# Fitting a nanobody to a Pseudomonas thioredoxin domain-containing protein

The surface this nanobody covers is built mainly from helices and their adjoining loops, with nonpolar side chains lying among arginines and acidic residues. It belongs to our target, a thioredoxin domain-containing protein from Pseudomonas.

Target sequence: MGIAKDVITSIEDYQSMLASNRIVFLLFVMPDCPPCAKAVKLFEPIADTYDSIIKSMVLETAKTPRLPVEINSTPTLVTYVEGKVMEVIKGFGSWETQEQTLTEIFRRYARQRAPGEPA

Starting nanobody: EVQLVESGGGTVQPGGSLRLSCEVSGTIFRIAVIGWDRQAPGKQRELVATINTRGNTIYADSVKGRFAISRDKDKNTVYLEMNNLKPEDTAVYYCDVEYFLRSTGEVFGSWGQGTQVTVSS

Structure prediction before any mutation:
């Protein structure tokens, strides 16, 4: 499924999604947020490229239940490995470099190895 | 185990073209995100291009419009067509793969030994 089609409507949905996916990226956005609109436009094609490794969702804060991660600005990207928050990233640099910044975040996590794996 | 066989590097004059090839183990080829990084002397390794199994691509801004990445399922090979080469493209180019095995929960990343591309007059 594409990343734009999933929603989280309950804390149980959130917990189930984190339990089912080793690496999860949640991009929190609002309507009437120009930086969010650009972030989504860049995020979605990159997320589609890595969807075999990273489960990604774009979530509107007003349509998302209160989660155990504090979101007090948008756009905010929250990254998870094995259900644990790894980073909370507020903004993605200058307008000119955001695509590169997002791409490098995805790549950094896509190269993550399970503990004890051969190099 | 992932095996990567890189080829196609060399020396060309500015404005020239090269095609890099990366042959990947067939089992891994069918599930991996495959691409090319490069590293010039004294610089950090950087993304050049990446392609997934459905053909979705990402390019570094510095190569957009000049480089094209593609995959050939029959040969388990990813190609990087490099056109209008410039001296700043001089680097060692590495094929890399990233994949996740849902059945085991394992994440893998690997890259080859690299192939030298030199653009000089």
């Amino acid at each position: 499924m594409g990343i734009a089609k999933d929603v989280i409507t309950s804390i149980e949905d959130y917990q189930s999604m984190l339990a089912s996916n080793r690496i999860v990226f949640l991009l929190f956005v609002m309507p009437d947020c120009p930086p969010c609109a650009k972030a989504v436009k860049l995020f979605e094609p990159i997320a589609d490229t890595y969807d075999s490794i990273i489960k990604s969702m774009v979530l509107e804060t007003a349509k998302t239940p209160r989660l155990p991660v504090e979101i007090n600005s948008t756009p905010t990207l929250v990254t998870y490995v094995e259900g644990k928050v790894m980073e909370v990233i507020k903004g993605f640099g200058s307008w000119e470099t955001q695509e590169q910044t997002l791409t490098e975040i995805f790549r950094r996590y896509a190269r993550q190895r399970a503990p004890g794996e051969p190099a | 185990e992932v095996q990567l066989v890189e080829s196609g590097g060399g020396t060309v004059q500015p404005g020239g073209s090269l095609r890099l090839s990366c042959e990947v183990s067939g089992t891994i080829f069918r599930i991996a995100v495959i691409g090319w990084d490069r590293q010039a002397p004294g610089k950090q390794r950087e993304l050049v291009a990446t392609i997934n199994t459905r053909g979705n691509t990402i390019y570094a801004d510095s190569v957009k419009g000049r480089f094209a990445i593609s995959r050939d399922k029959d040969k388990n090979t990813v190609y990087l067509e490099m056109n209008n080469l410039k001296p700043e493209d001089t680097a060692v180019y590495y094929c890399d793969v990233e994949y996740f095995l849902r059945s085991t929960g394992e994440v893998f990343g690997s890259w080859g030994q690299g192939t030298q591309v030199t653009v000089s007059s």

Every structure and binding effect described here is computed, not measured. Residues are numbered sequentially along each chain, without an antibody numbering scheme. Each round mutates the current lead, the best nanobody so far, in its binding loops (CDRs).

## Round 1: Glu98Lys

Glu98, in CDR3, rests against target Ala110 and forms a salt bridge with target Arg111. Say we engineer in Glu98Lys. Gain, loss, or no real change in binding?

Prediction: A large loss. No reliable binding pose emerges, plausibly because the new positive charge repels the target's arginine.

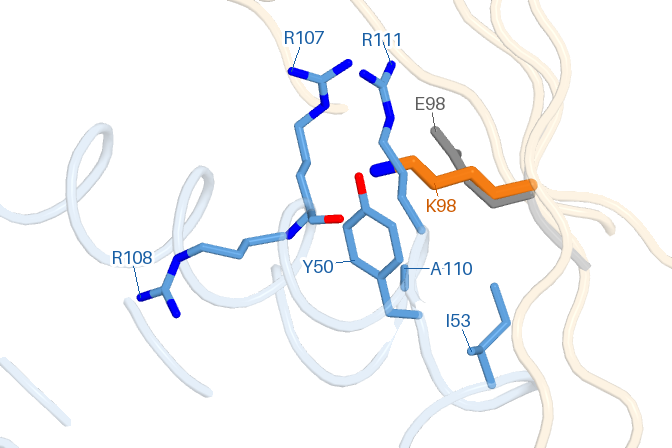
Glu98Lys overlaid on the lead's pose near target Arg107 and Arg111, with the old side chain gray, the new one orange and target residues blue. Dashes in these pictures mark polar contacts in a single prediction; the text follows the consensus of the predictions, so the two can differ.

## Round 2: Ile58Leu

Ile58, in CDR2, nestles against target Ile46, Thr49, Tyr50 and Thr103. Does Ile58Leu favour binding or disfavour it?

Prediction: Neither, it seems, so isoleucine stays. Leucine misses target Thr103, and binder Asn56 leaves target Thr49, but a similarly sized hydrophobic side chain apparently preserves enough packing.

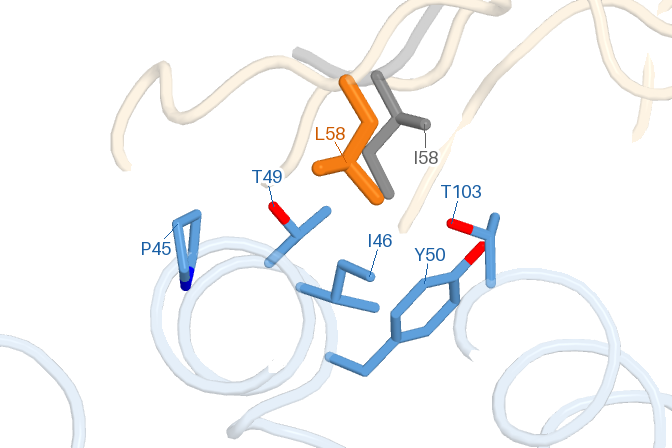
Ile58Leu with target Ile46, Thr49, Tyr50 and Thr103.

## Round 3: Asn52Lys + Glu106Gln

Asn52, in CDR2, hydrogen-bonds to the backbone of target Asp48 and Thr49; Glu106, in CDR3, has no steady partner. Is the Asn52Lys + Glu106Gln variant a stronger binder than the current lead?

Prediction: No, far weaker. The complex cannot be modelled with confidence. Lysine may be too long to reproduce asparagine's hydrogen bonds, though either mutation could be responsible.

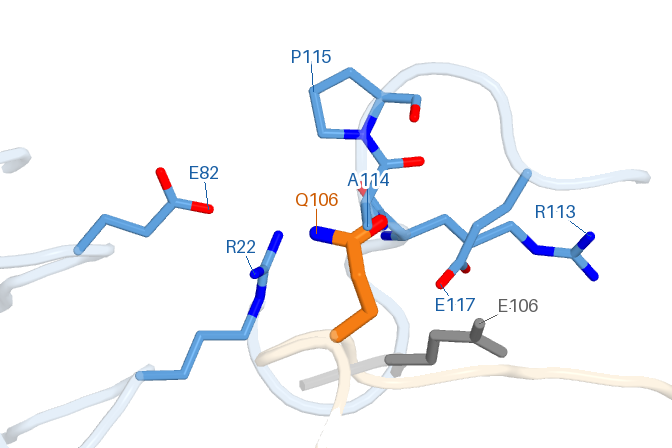
Glu106Gln overlaid on the lead's pose near target Arg22, Ala114 and Glu117.

## Round 4: Tyr99Arg

Tyr99, in CDR3, only grazes target Ile53. Should Tyr99Arg go into affinity maturation?

Prediction: No; it seems to undermine binding severely, leaving no dependable pose. So slight a contact does not explain this; perhaps tyrosine supports the loop's shape.

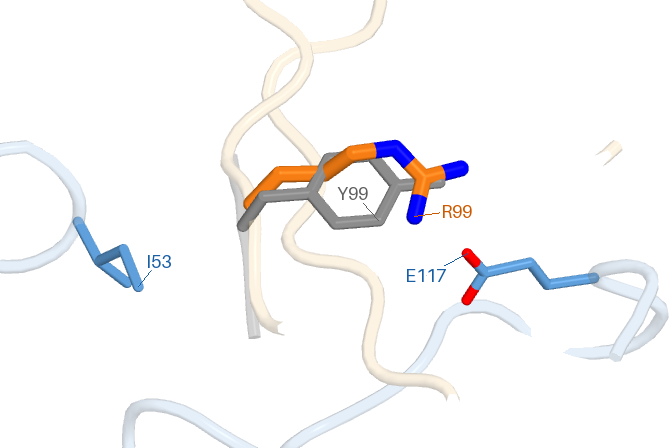
Tyr99Arg with target Ile53 and Glu117.

## Round 5: Val33Ile + Gly105Arg

Val33, in CDR1, leans on target Tyr50, while the backbone of Gly105, in CDR3, hydrogen-bonds to target Arg22. Say we introduce Val33Ile + Gly105Arg. Gain, loss, or no real change?

Prediction: A gain, and both carry forward. Ile33 adds contact with target Ile53. Arg105 keeps the backbone bond and adds a hydrogen bond to the backbone of target Ala19. Either addition might outweigh the salt bridge lost between binder Asp96 and target Arg107.

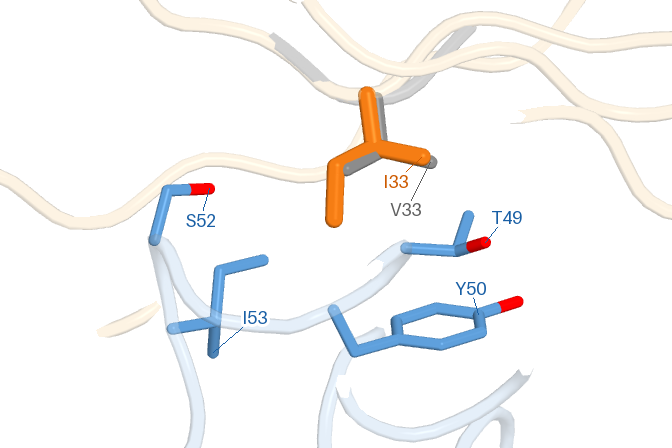
Val33Ile with target Thr49, Tyr50 and Ile53.

## Round 6: Val107Ser + Phe108Tyr

In the lead's CDR3, Val107 sits against target Ile53 and Phe108 brushes target Gln112. Does Val107Ser + Phe108Tyr favour binding or disfavour it?

Prediction: Neither, it seems, and the lead stands. Both new residues make only glancing contacts. Binder Asp96 regains its bridge to target Arg107 while binder Arg105 loses its bond to target Ala19, changes that may cancel.

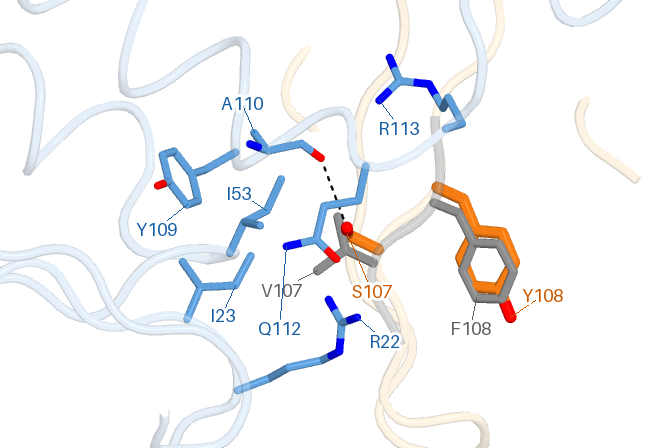
Val107Ser + Phe108Tyr with target Ile53, Gln112 and Arg113.

## Round 7: Glu98Leu + Phe108Tyr

Binder Glu98 now touches target Ala110 and Arg111 without a salt bridge, and Phe108 skims target Gln112. Is the Glu98Leu + Phe108Tyr variant a stronger binder than the current lead?

Prediction: Yes, stronger, and both are kept. Leu98 retains those neighbours and reaches target Ile53, while Tyr108 scarcely meets target Ala119. Binder Arg45 also stops crowding the like-charged target Arg111. Nonpolar packing may explain the gain, though this round cannot separate the mutations.

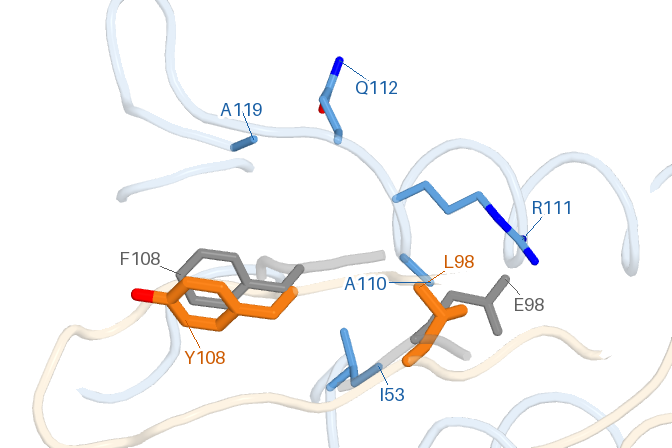
Glu98Leu + Phe108Tyr with target Ile53, Ala110, Arg111 and Ala119.

## Round 8: Val107Pro

Binder Val107 still rests on target Ile53. Should Val107Pro go into affinity maturation?

Prediction: Yes; it seems to boost binding, and joins the lead. Pro107 settles against target Ala110 and Gln112. Binder Tyr108 gains contact with target Arg113, as does binder Ile58 with target Thr103. Proline restricts the backbone and may hold CDR3 in a shape that suits this surface.

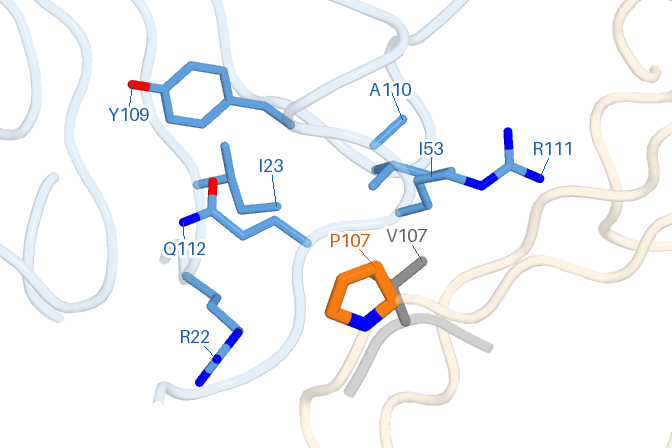
Val107Pro with target Ile53, Ala110 and Gln112.

## Round 9: Leu98Glu

Binder Leu98 now lies against target Arg111. Say we restore the original residue with Leu98Glu. Gain, loss, or no real change?

Prediction: A loss. Glutamate forms a salt bridge with that arginine, but binder Pro107 loses target Gln112. This single reversal shows that leucine is preferred here, perhaps because the bridge cannot repay the cost of stripping water from a charged group.

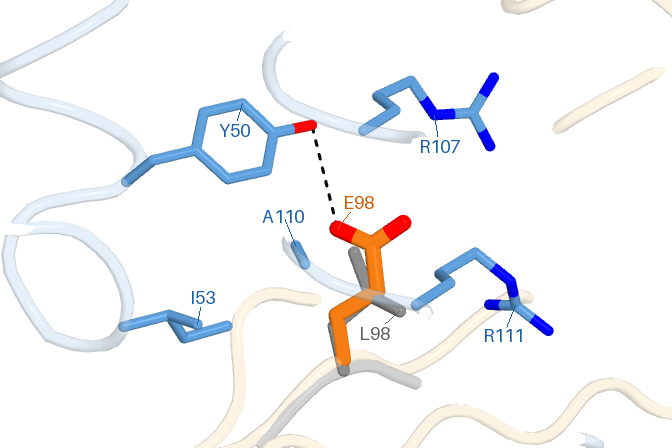
Leu98Glu with target Ile53, Ala110 and Arg111.

## Round 10: Gly109Glu + Ser110Trp

Gly109 and Ser110, in CDR3, both lightly touch target Arg111. Does Gly109Glu + Ser110Trp favour binding or disfavour it?

Prediction: Disfavours it. Glu109 pairs with target Arg111 and Trp110 reaches target Pro118, but binder Asp96 loses its own bridge to that arginine. The new pairing may merely replace an existing one, while either side chain adds awkward bulk.

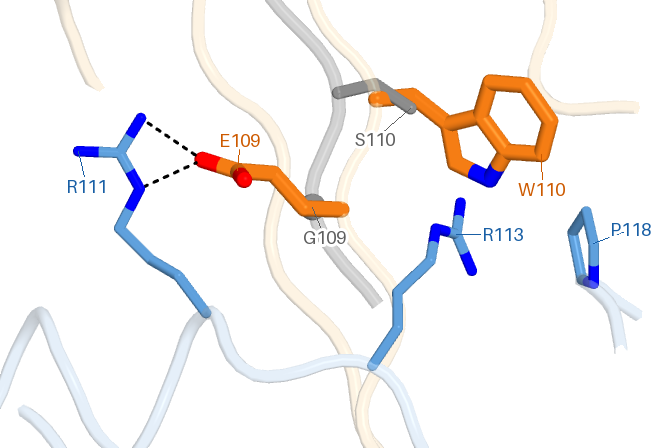
Gly109Glu + Ser110Trp with target Arg111, Arg113 and Pro118.

## Round 11: Pro107Lys + Tyr108Trp

Binder Pro107 contacts target Ala110 and Gln112, and Tyr108 lies against target Arg113. Is the Pro107Lys + Tyr108Trp variant a stronger binder than the current lead?

Prediction: No, weaker. Lys107 adds packing and hydrogen bonds to the backbone of target Ala110, Arg111 and Gln112. However, Trp108 leaves target Arg113, and binder Glu106 loses the salt bridge it makes with target Arg22 in the lead. A rearranged loop may cost more than the new contacts return.

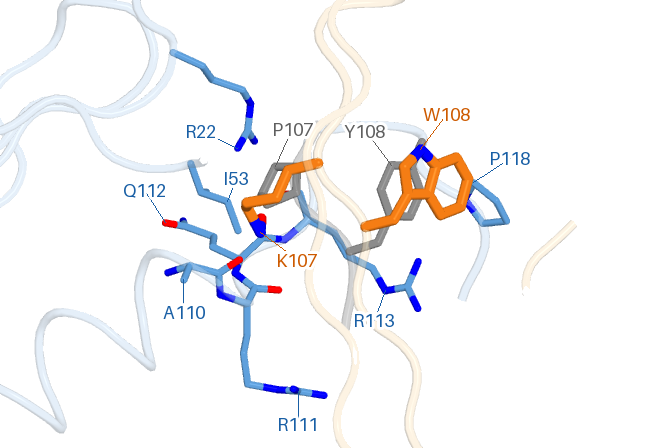
Pro107Lys + Tyr108Trp with target Ala110, Gln112, Arg113 and Pro118.

## Round 12: Pro107Ile + Gly109Arg

Binder Pro107 sits on target Ala110 and Gln112, while Gly109 grazes target Arg111. Should Pro107Ile + Gly109Arg go into affinity maturation?

Prediction: No; the pair seems to undermine binding. Ile107 finds target Ile23 and Ile53, but Arg109 presses against target Arg111, which loses contact with binder Leu98. Charge repulsion, lost proline rigidity or both could be responsible.

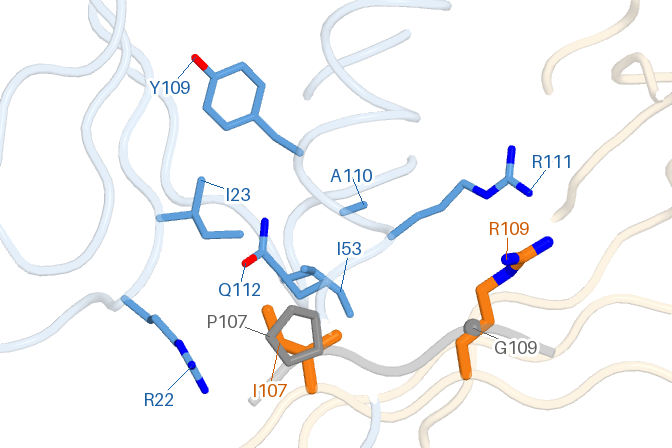
Pro107Ile + Gly109Arg with target Ile23, Ile53 and Arg111.

## Round 13: Gly109Trp

Binder Gly109, lacking a side chain, hardly engages target Arg111. Say we engineer in Gly109Trp. Gain, loss, or no real change?

Prediction: A large loss. Trp109 meets target Arg111, but the binder's framework Trp111 loses that contact, and binder Phe100 leaves target Arg22 and Ile53. Despite some new contacts elsewhere, the bulky ring appears to disrupt established aromatic packing.

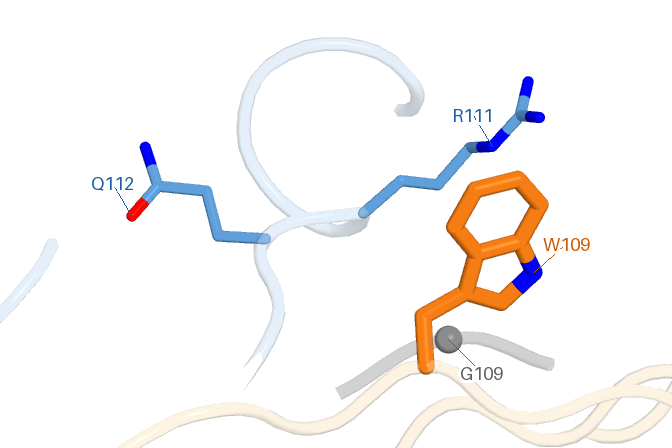
Gly109Trp with target Arg111 and Gln112.

## Round 14: Leu98Glu + Glu106Arg

Binder Leu98 rests on target Arg111. Binder Glu106 bridges to target Arg22 and hydrogen-bonds to the backbone of target Ala114, near the like-charged target Glu117. Does Leu98Glu + Glu106Arg favour binding or disfavour it?

Prediction: Strongly disfavours it. Glu98 bridges to target Arg111, but Arg106 puts positive charge against target Arg22, and binder Pro107 and Tyr108 both lose contacts. The drop exceeds that for Leu98Glu alone, suggesting that the charge reversal adds harm.

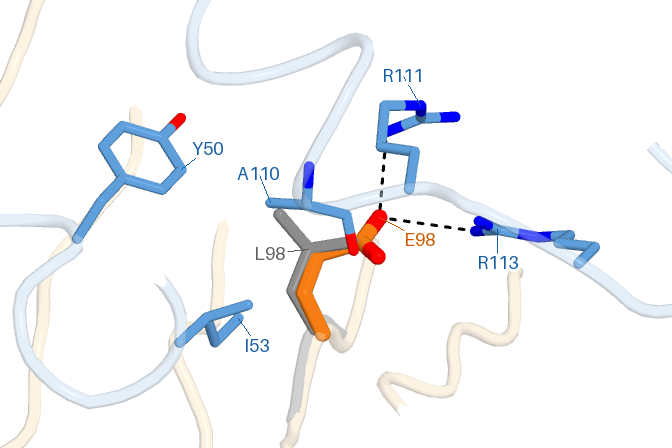
Leu98Glu with target Ala110, Arg111 and Arg113.

## Round 15: Arg54Asn + Ser110His

Arg54, in CDR2, bridges to target Asp51 and hydrogen-bonds to the backbone of target Asp48; binder Ser110 brushes target Arg111. Is the Arg54Asn + Ser110His variant a stronger binder than the current lead?

Prediction: No, about equivalent, so neither is adopted. Asn54 gives up both interactions, and His110 stays marginal. Those polar bonds may be worth little because water competes for them.

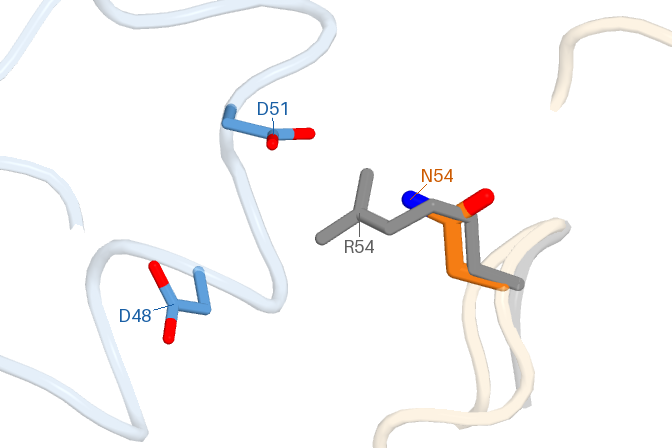
Arg54Asn with target Asp48 and Asp51.

## Round 16: Ile58Thr + Tyr108Gln

Binder Ile58 covers target Ile46, Thr49, Tyr50 and Thr103, and Tyr108 leans on target Arg113. Should Ile58Thr + Tyr108Gln go into affinity maturation?

Prediction: No; the pair seems to undermine binding badly. Thr58 retains only target Thr49, Gln108 has no lasting contact, and binder Glu106 loses its bridge to target Arg22. Smaller, polar side chains probably sacrifice useful packing, though each mutation's share is unknown.

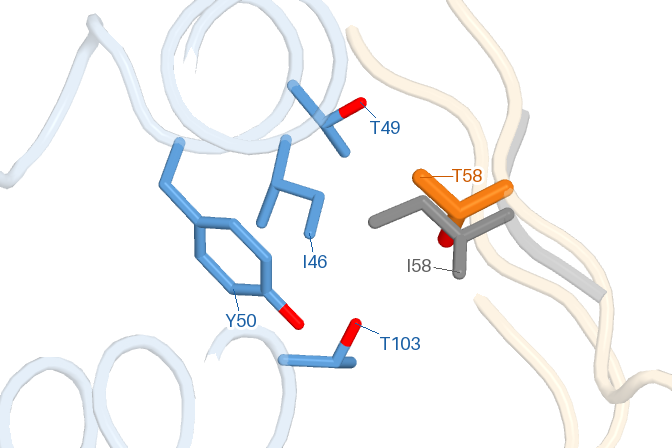
Ile58Thr with target Ile46, Thr49, Tyr50 and Thr103.

## Round 17: Leu98Val

Binder Leu98 lies against target Arg111. Say we shorten it with Leu98Val. Gain, loss, or no real change?

Prediction: No real change, and leucine stays. Valine touches target Ile53 and Arg111, although binder Tyr108 slips from target Arg113. Nonpolar character seems to matter more here than exact length.

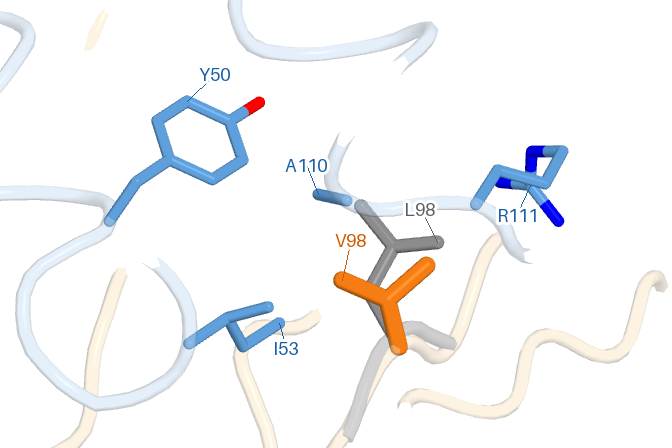
Leu98Val with target Ile53, Ala110 and Arg111.

## What the predictions favour

The best design carries Val33Ile + Glu98Leu + Gly105Arg + Val107Pro + Phe108Tyr. It is predicted to bind far better than the starting nanobody, with a confidently modelled interface.

Final sequence: EVQLVESGGGTVQPGGSLRLSCEVSGTIFRIAIIGWDRQAPGKQRELVATINTRGNTIYADSVKGRFAISRDKDKNTVYLEMNNLKPEDTAVYYCDVLYFLRSTREPYGSWGQGTQVTVSS

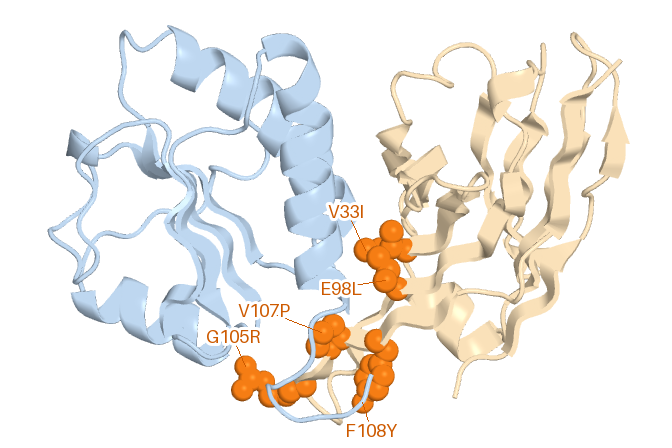
The final complex, with the target pale blue, the binder pale orange and side chains that differ from the start as orange spheres.

Around target Tyr50, the predictions favour hydrophobic packing from isoleucine or leucine at binder position 58. Binder Ile33 also covers this patch, though its benefit is inseparable from that of Arg105. Nearby, binder Asn52 hydrogen-bonds to the target backbone, while Arg54 appears replaceable.

In CDR3, they favour leucine or valine at 98 against target Arg111, glutamate at 106 facing target Arg22, and proline at 107 against target Ala110 and Gln112. Binder Phe100, Tyr108 and framework Trp111 supply aromatic packing. Binder Asp37 and Asp96 pair with target arginines, and binder Lys64 with target Glu99.

They argue against charge at binder position 98, arginine at 99 and bulk in place of Gly109. Paired mutations also caution against lysine at 52, threonine at 58 and arginine at 106. On this surface, an extra salt bridge or hydrogen bond is not expected to help if it displaces contacts that already fit.